Sequence edits in a minibinder designed against a GIY-YIG catalytic domain protein from Neisseria shayeganii

Target sequence: MAEAANQWCVYLIRCADDTFYCGISNRPALRWAAHCAGQAARYTRSRGVKEMRLLSVGLSRSAAGREEWRIKQLNRQQKQLLWAAVVETDRIWRQEA

Starting 63-residue binder: DPFFDFVAKNPDAEAAANYAISDEKYRPLGEVLLRFFRNFRIDVSKLSEDERRMLLQLIASNL

This is the structural model for those sequences.
């Protein structure tokens, strides 16, 4: 119940230099706050962050990891295509905290 | 490739993929696209036709 198997998401962060960082989380609002505070990853701390979008939600930990690996193989233009196509529903995941 | 041209011209790529699986020739590609759209929160109607073509080809290469 509280540990639903399918509560992981895959996210992209648009950095201040318009590069993209991909990660996974089962607590996206907390993860975003950590990125904004420079306490989540060296990459996003050094580059700054502008926005996070959820590419997929409701995944198992292992499924999210597989998708993260695939997305990390993409170049910036390909990540930009995914970024531009995301159905944005910020209110939902931002209310998690 | 006629399949990608057909799907890329349609801003509703999921509808195009659903139509494509009725054709045995394109069913495998259509099923890959449908699995991708089920797993990802993506609306390609926001993309240009060229961008849709590039993304669909990316997906078809086993994204």
């Amino acid at each position: 119940m509280a540990e639903a198997a399918n509560q992981w998401c895959v996210y992209l962060i648009r950095c201040a230099d318009d590069t993209f960082y991909c990660g996974i989380s089962n607590r996206p609002a907390l993860r975003w706050a950590a990125h904004c505070a420079g306490q989540a990853a060296r990459y996003t701390r050094s580059r700054g962050v502008k926005e996070m979008r959820l590419l997929s939600v409701g995944l198992s930990r292992s499924a999210a990891g597989r998708e993260e690996w695939r997305i990390k193989q993409l170049n910036r233009q390909q990540k930009q295509l995914l970024w531009a196509a995301v159905v944005e529903t910020d209110r939902i995941w931002r209310q998690e905290a | 490739d006629p399949f990608f041209d057909f799907v890329a011209k349609n801003p509703d790529a999921e509808a195009a993929a659903n139509y494509a699986i009725s054709d045995e020739k394109y069913r495998p590609l259509g099923e890959v696209l449908l699995r991708f759209f089920r797993n990802f929160r993506i609306d390609v109607s926001k993309l240009s036709e060229d961008e849709r073509r590039m993304l669909l080809q990316l997906i078809a290469s086993n994204l």

All structures were computed, and every binding outcome was inferred from them rather than measured.

Under the D43F edit, interaction with the target was predicted to be disfavoured, and the starting design remained the current lead. The backbone of binder Asp43, a loop residue, had hydrogen-bonded to that of target Ala85, whereas the mutant could not be placed reliably. Phenylalanine retains the same backbone groups, so the loss may reflect a loop shape that depended on the small, polar aspartate.

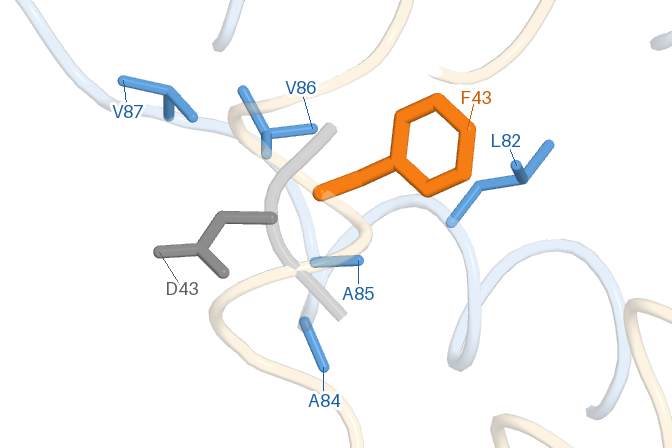
D43F laid onto the earlier pose near target Ala84, Ala85 and Val86, with the old side chain gray, the new one orange and target residues blue. In every panel, a dashed line is a polar contact in that particular model; only those that persist from model to model count as bonds in the text.

The mutant bearing D23N was predicted to engage the target about as tightly as the current lead and was not kept. Neither side chain at this binder loop position made steady contact with the target, which probably explains why the charge mattered little.

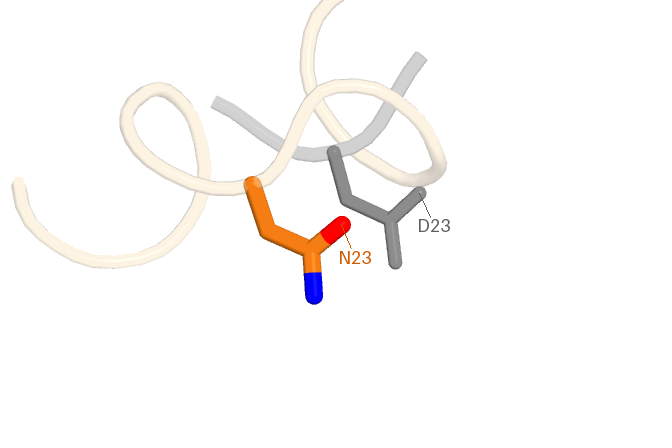
D23N, with no target residue close enough to be drawn.

Bearing V7L and A16V, the binder was predicted to bind more strongly, and it became the current lead. These positions, in helices 1 and 2, made no lasting target contact before or after. Elsewhere, target Leu82 exchanged binder Leu55 for Leu58 as a partner, and binder Arg41 stopped packing against target Leu55. The larger nonpolar side chains may have adjusted the binder's internal packing, although their contributions could not be separated.

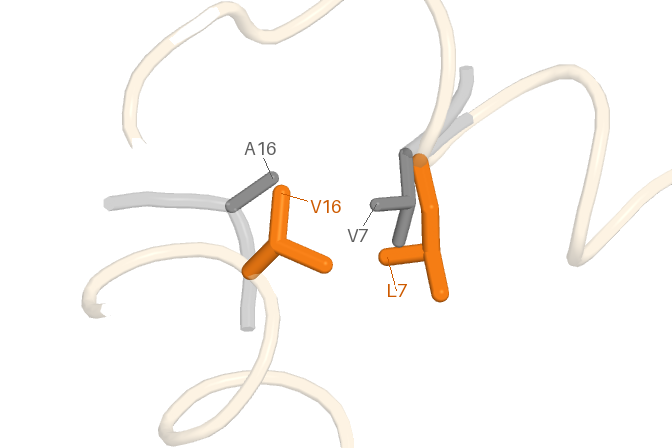
V7L and A16V, with no target residue within drawing range.

With V44P, the modelled interaction was strongly favoured, and the edit was carried forward. Neither valine nor proline steadily touched the target, but the surrounding loop gained contacts: binder Arg41 with target Val87, Ile42 with Leu82, and Lys46 with Ala85. Binder Lys46 lost its hydrogen bond to the backbone of target Val86, and binder Phe36 left target Leu82. Proline restricts backbone rotation and may have held the loop in a shape suited to binding.

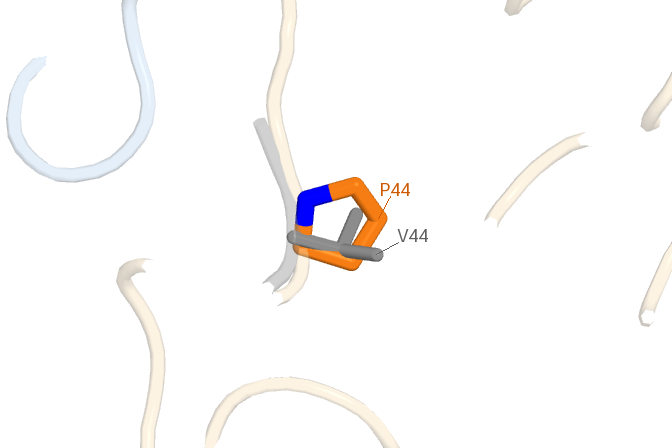
V44P, with no target residue near enough to be shown.

The mutant carrying D43R and L63N was expected to engage the target far less tightly than the current lead and was discarded. Binder Asp43 had made its backbone bond to target Ala85, and the terminal Leu63 had rested against target Arg70. No dependable complex was obtained after the edits. A bulky replacement for Asp43 again accompanied the loss, but making the terminus polar could also have contributed.

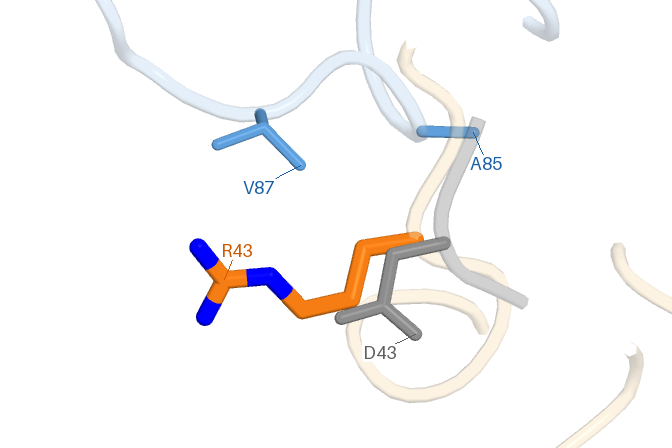
D43R beside target Ala85 and Val87.

With N39Q, I42Y, K46F and L47M together, predicted binding was much weaker, and the mutant was set aside. Binder Asn39, in helix 3, had formed a hydrogen bond involving backbone with target Ser56. In the loop, Ile42, Lys46 and Leu47 had all lain against target Ala85, collectively also covering Leu81, Leu82, Ala84 and Val86. The mutant's position was uncertain. Aromatic rings may have crowded this nonpolar patch, though no edit was tested alone.

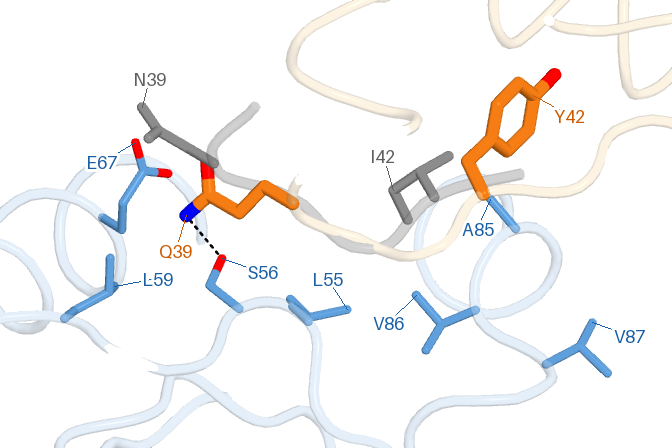
I42Y and N39Q near target Ser56, Leu59, Ala85 and Val86.

When D23N was applied to the proline-containing lead, the predicted interaction was essentially unaffected, and the edit was not retained. The position still lay outside the interface. Binder Met54 replaced Leu47 and Leu55 against target Leu81, with no evident net benefit.

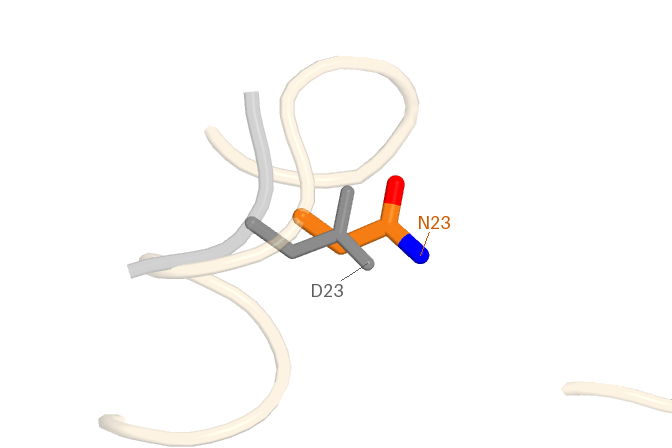
D23N in the proline-containing binder, with no target residue close enough to appear.

The L55F mutant was predicted to engage the target far less tightly than the current lead, which was kept. Binder Leu55, in helix 4, had touched target Leu81, whereas the phenylalanine met Leu82. Binder Ile42 lost its contact with target Leu82, and Met54 replaced Leu47 against target Leu81. The rigid ring apparently displaced the loop's side chains, suggesting that shape mattered here as well as hydrophobicity.

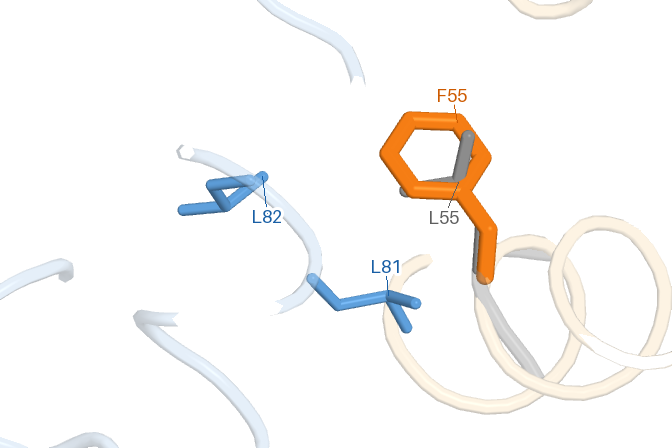
L55F beside target Leu81 and Leu82.

Bearing N39G, F40Q, R41Y and K46L, the binder was expected to bind much less strongly and was rejected. Binder Phe40 had packed against target Leu55, Glu67 and Ile71, while Arg41 had paired its backbone with target Leu55 and Val87 and hydrogen-bonded to Thr89. These contacts, like those of binder Asn39 and Lys46, could not be followed in the mutant, which lacked a trustworthy placement. Exchanging the Phe40 ring for a polar amide was one plausible cause among several.

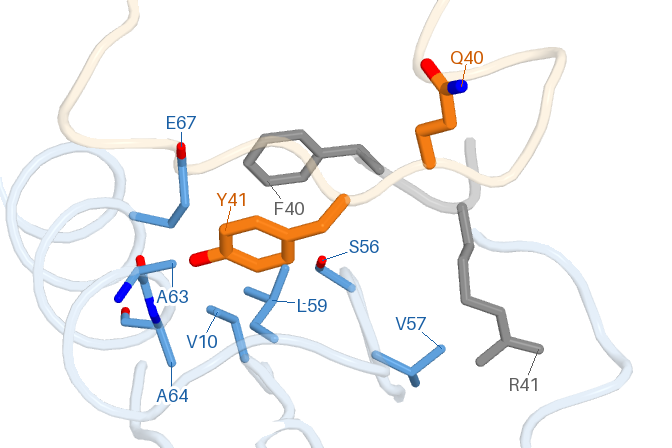
R41Y and F40Q laid onto the earlier pose near target Ser56, Val57, Leu59 and Glu67.

Under F40M, D43W, K46N and L55V, the computed interaction was strongly disfavoured, and the current lead stood. The edits altered the binder residues facing target Ile71, Ala85, Val86 and Leu81, respectively, and left no well-defined complex. Loss of the Phe40 ring and added bulk at position 43 both echoed earlier mutants, but their effects could not be distinguished from the others.

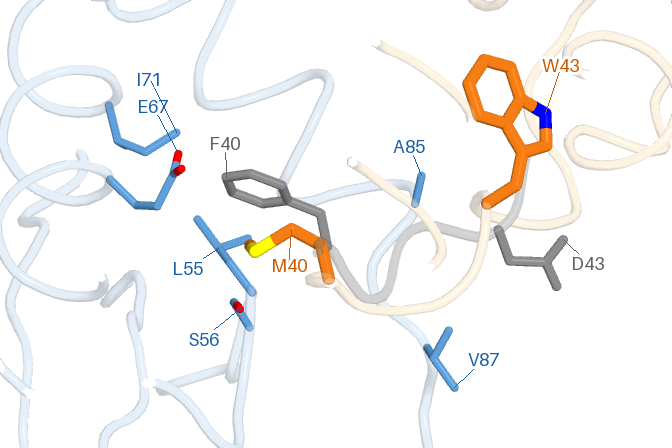
F40M and D43W laid onto the earlier pose near target Leu55, Glu67, Ile71 and Ala85.

The mutant bearing A13G, I21M, V32R and E51Q was predicted to engage the target more tightly than the current lead and replaced it. Only binder position 51, in helix 4, touched the target, lying against Leu81 as both glutamate and glutamine. The other positions were in helices 2 and 3. Binder Phe36 regained target Leu82, while Leu47 left target Ala84. A neutral amide may suit a neighbouring leucine better than a carboxylate does, but the gain could be assigned only to the whole set.

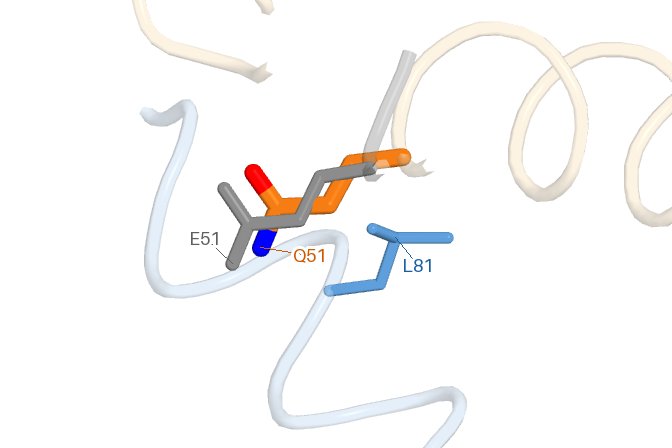
E51Q beside target Leu81.

With F40L alone, predicted binding was far weaker, and the edit was dropped. Binder Phe40 had spanned target Leu55 and Ser56 on a strand and Glu67 and Ile71 on a helix, whereas leucine reached only Leu55. The salt bridge from binder Arg35 to target Glu67 also disappeared, as did the contact of binder Asn62 with target Leu74. The broad ring therefore seemed necessary to bridge strand and helix.

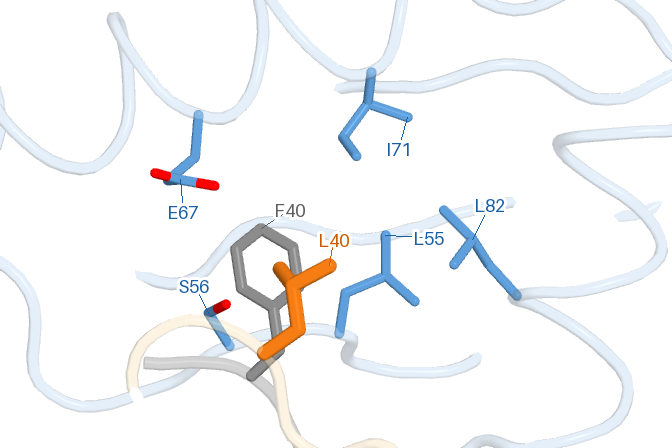
F40L among target Leu55, Ser56, Glu67 and Ile71.

Under L58M, the modelled interaction was about unchanged, and the current lead was retained. Methionine preserved the helix 4 leucine's contacts with target Leu74 and Gln78 and also reached Leu82. Binder Asn39 and Asn62 gained hydrogen bonds to target Glu67 and Gln78, respectively, while Lys46 left target Val86. The site seemed to accept a flexible nonpolar residue of similar size, although the added contacts brought no clear advantage.

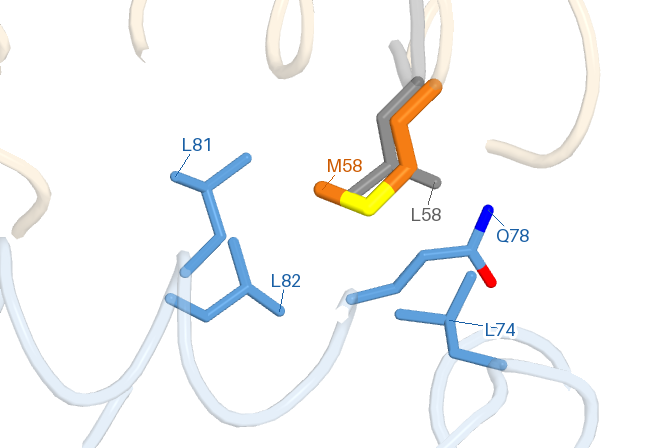
L58M near target Leu74, Gln78, Leu81 and Leu82.

The mutant with R35M, F40L, R41Q and Q51R was expected to engage the target much less tightly than the current lead and was not pursued. It had no reliable bound arrangement. The edits removed the charges with which binder Arg35 and Arg41 had paired with target Glu67 and Glu88, and introduced one at a position facing target Leu81. Because F40L was already very damaging alone, the cost of these charge changes remained unknown.

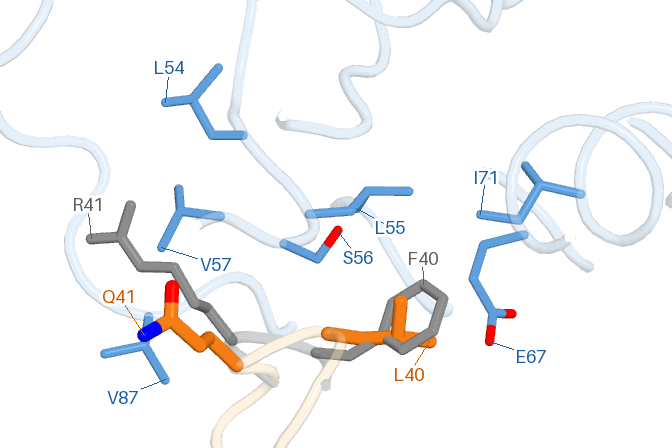
R41Q and F40L laid onto the earlier pose near target Leu55, Ser56, Val57 and Val87.

Bearing L55F and L58N, the binder was predicted to bind far less strongly, and neither edit was kept. Binder Leu55 had only grazed target Leu81 and Leu82, and the phenylalanine again settled against Leu82. The smaller, polar Asn58 kept target Gln78 but lost Leu74. Binder Leu47 and Leu63 also left target Leu81 and Arg70, respectively. Reduced nonpolar coverage may have compounded the known cost of L55F.

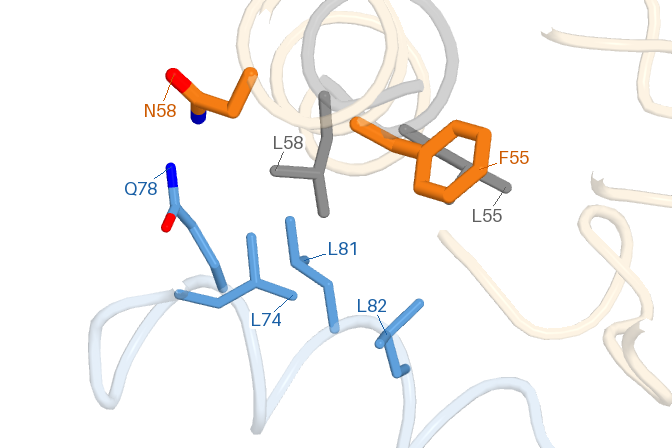
L58N and L55F near target Leu74, Gln78, Leu81 and Leu82.

With R35K, F40A, L47F and Q51M, the predicted interaction was heavily disfavoured, and the mutant was discarded. Its placement was too uncertain to show whether lysine preserved the salt bridge to target Glu67, or how binder positions 47 and 51 now met target Leu81. Alanine removed even more of the Phe40 side chain than leucine had, which could have sufficed to explain the result.

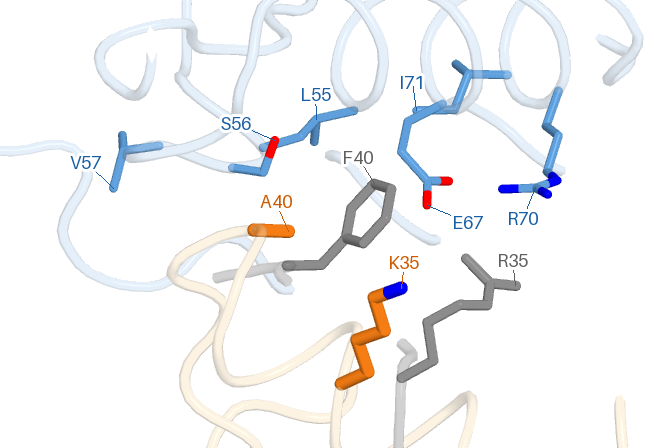
F40A and R35K laid onto the earlier pose near target Leu55, Glu67, Arg70 and Ile71.

The mutant bearing F36V, L47M, L55F and L58E was predicted to engage the target far less tightly than the current lead and was rejected. The original binder residues had together covered target Leu74, Gln78, Leu81, Leu82 and Ala85, and no convincing complex survived their replacement. Besides including L55F, the set shortened a partner of target Leu82 and put a charge where target Leu74 had met a leucine, both plausibly unfavourable.

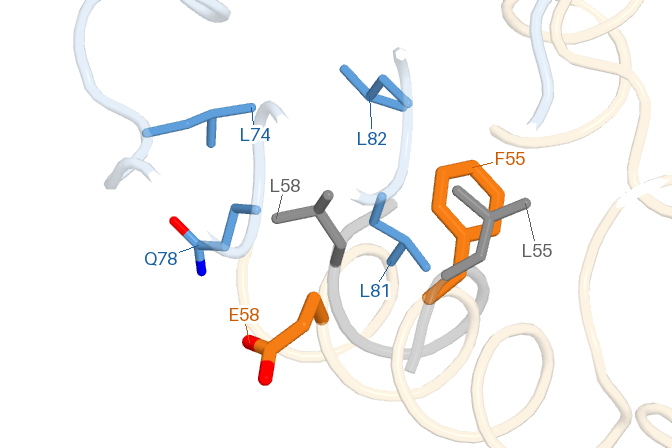
L58E and L55F laid onto the earlier pose near target Leu74, Gln78, Leu81 and Leu82.

The best design overall carried V7L, A13G, A16V, I21M, V32R, V44P and E51Q. It had a confidently modelled interface and was predicted to bind far better than the starting design.

Final binder sequence: DPFFDFLAKNPDGEAVANYAMSDEKYRPLGERLLRFFRNFRIDPSKLSEDQRRMLLQLIASNL

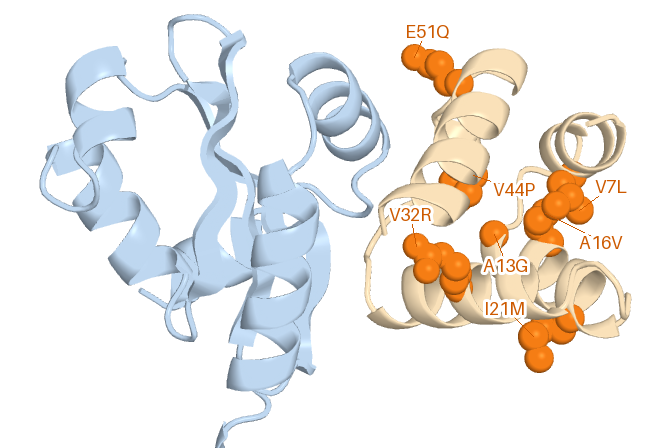
The final complex, with the target pale blue, the binder pale orange and the side chains that differ from the start as orange spheres.

Overall, the predictions favoured an interface built around the binder's loop. They called for phenylalanine at position 40 against target Leu55, Ser56, Glu67 and Ile71, the small aspartate at 43, and proline at 44, with the backbones of Arg41 and Asp43 bonded to target Leu55, Val87 and Ala85. The nonpolar surface of target Leu74, Leu81, Leu82 and Ala85 was covered by binder Phe36, Ile42, Leu47 and Leu58, with methionine tolerated at 58 and leucine preferred to phenylalanine at 55. Salt bridges from binder Arg35 and Arg41 to target Glu67 and Glu88, and a neutral Gln51 beside target Leu81, belonged to the favoured design but were not tested individually. The predictions argued against shrinking Phe40, adding bulk at 43, placing a ring at 55 or replacing several contact residues at once, and the gains came largely with edits that left the contacting side chains intact.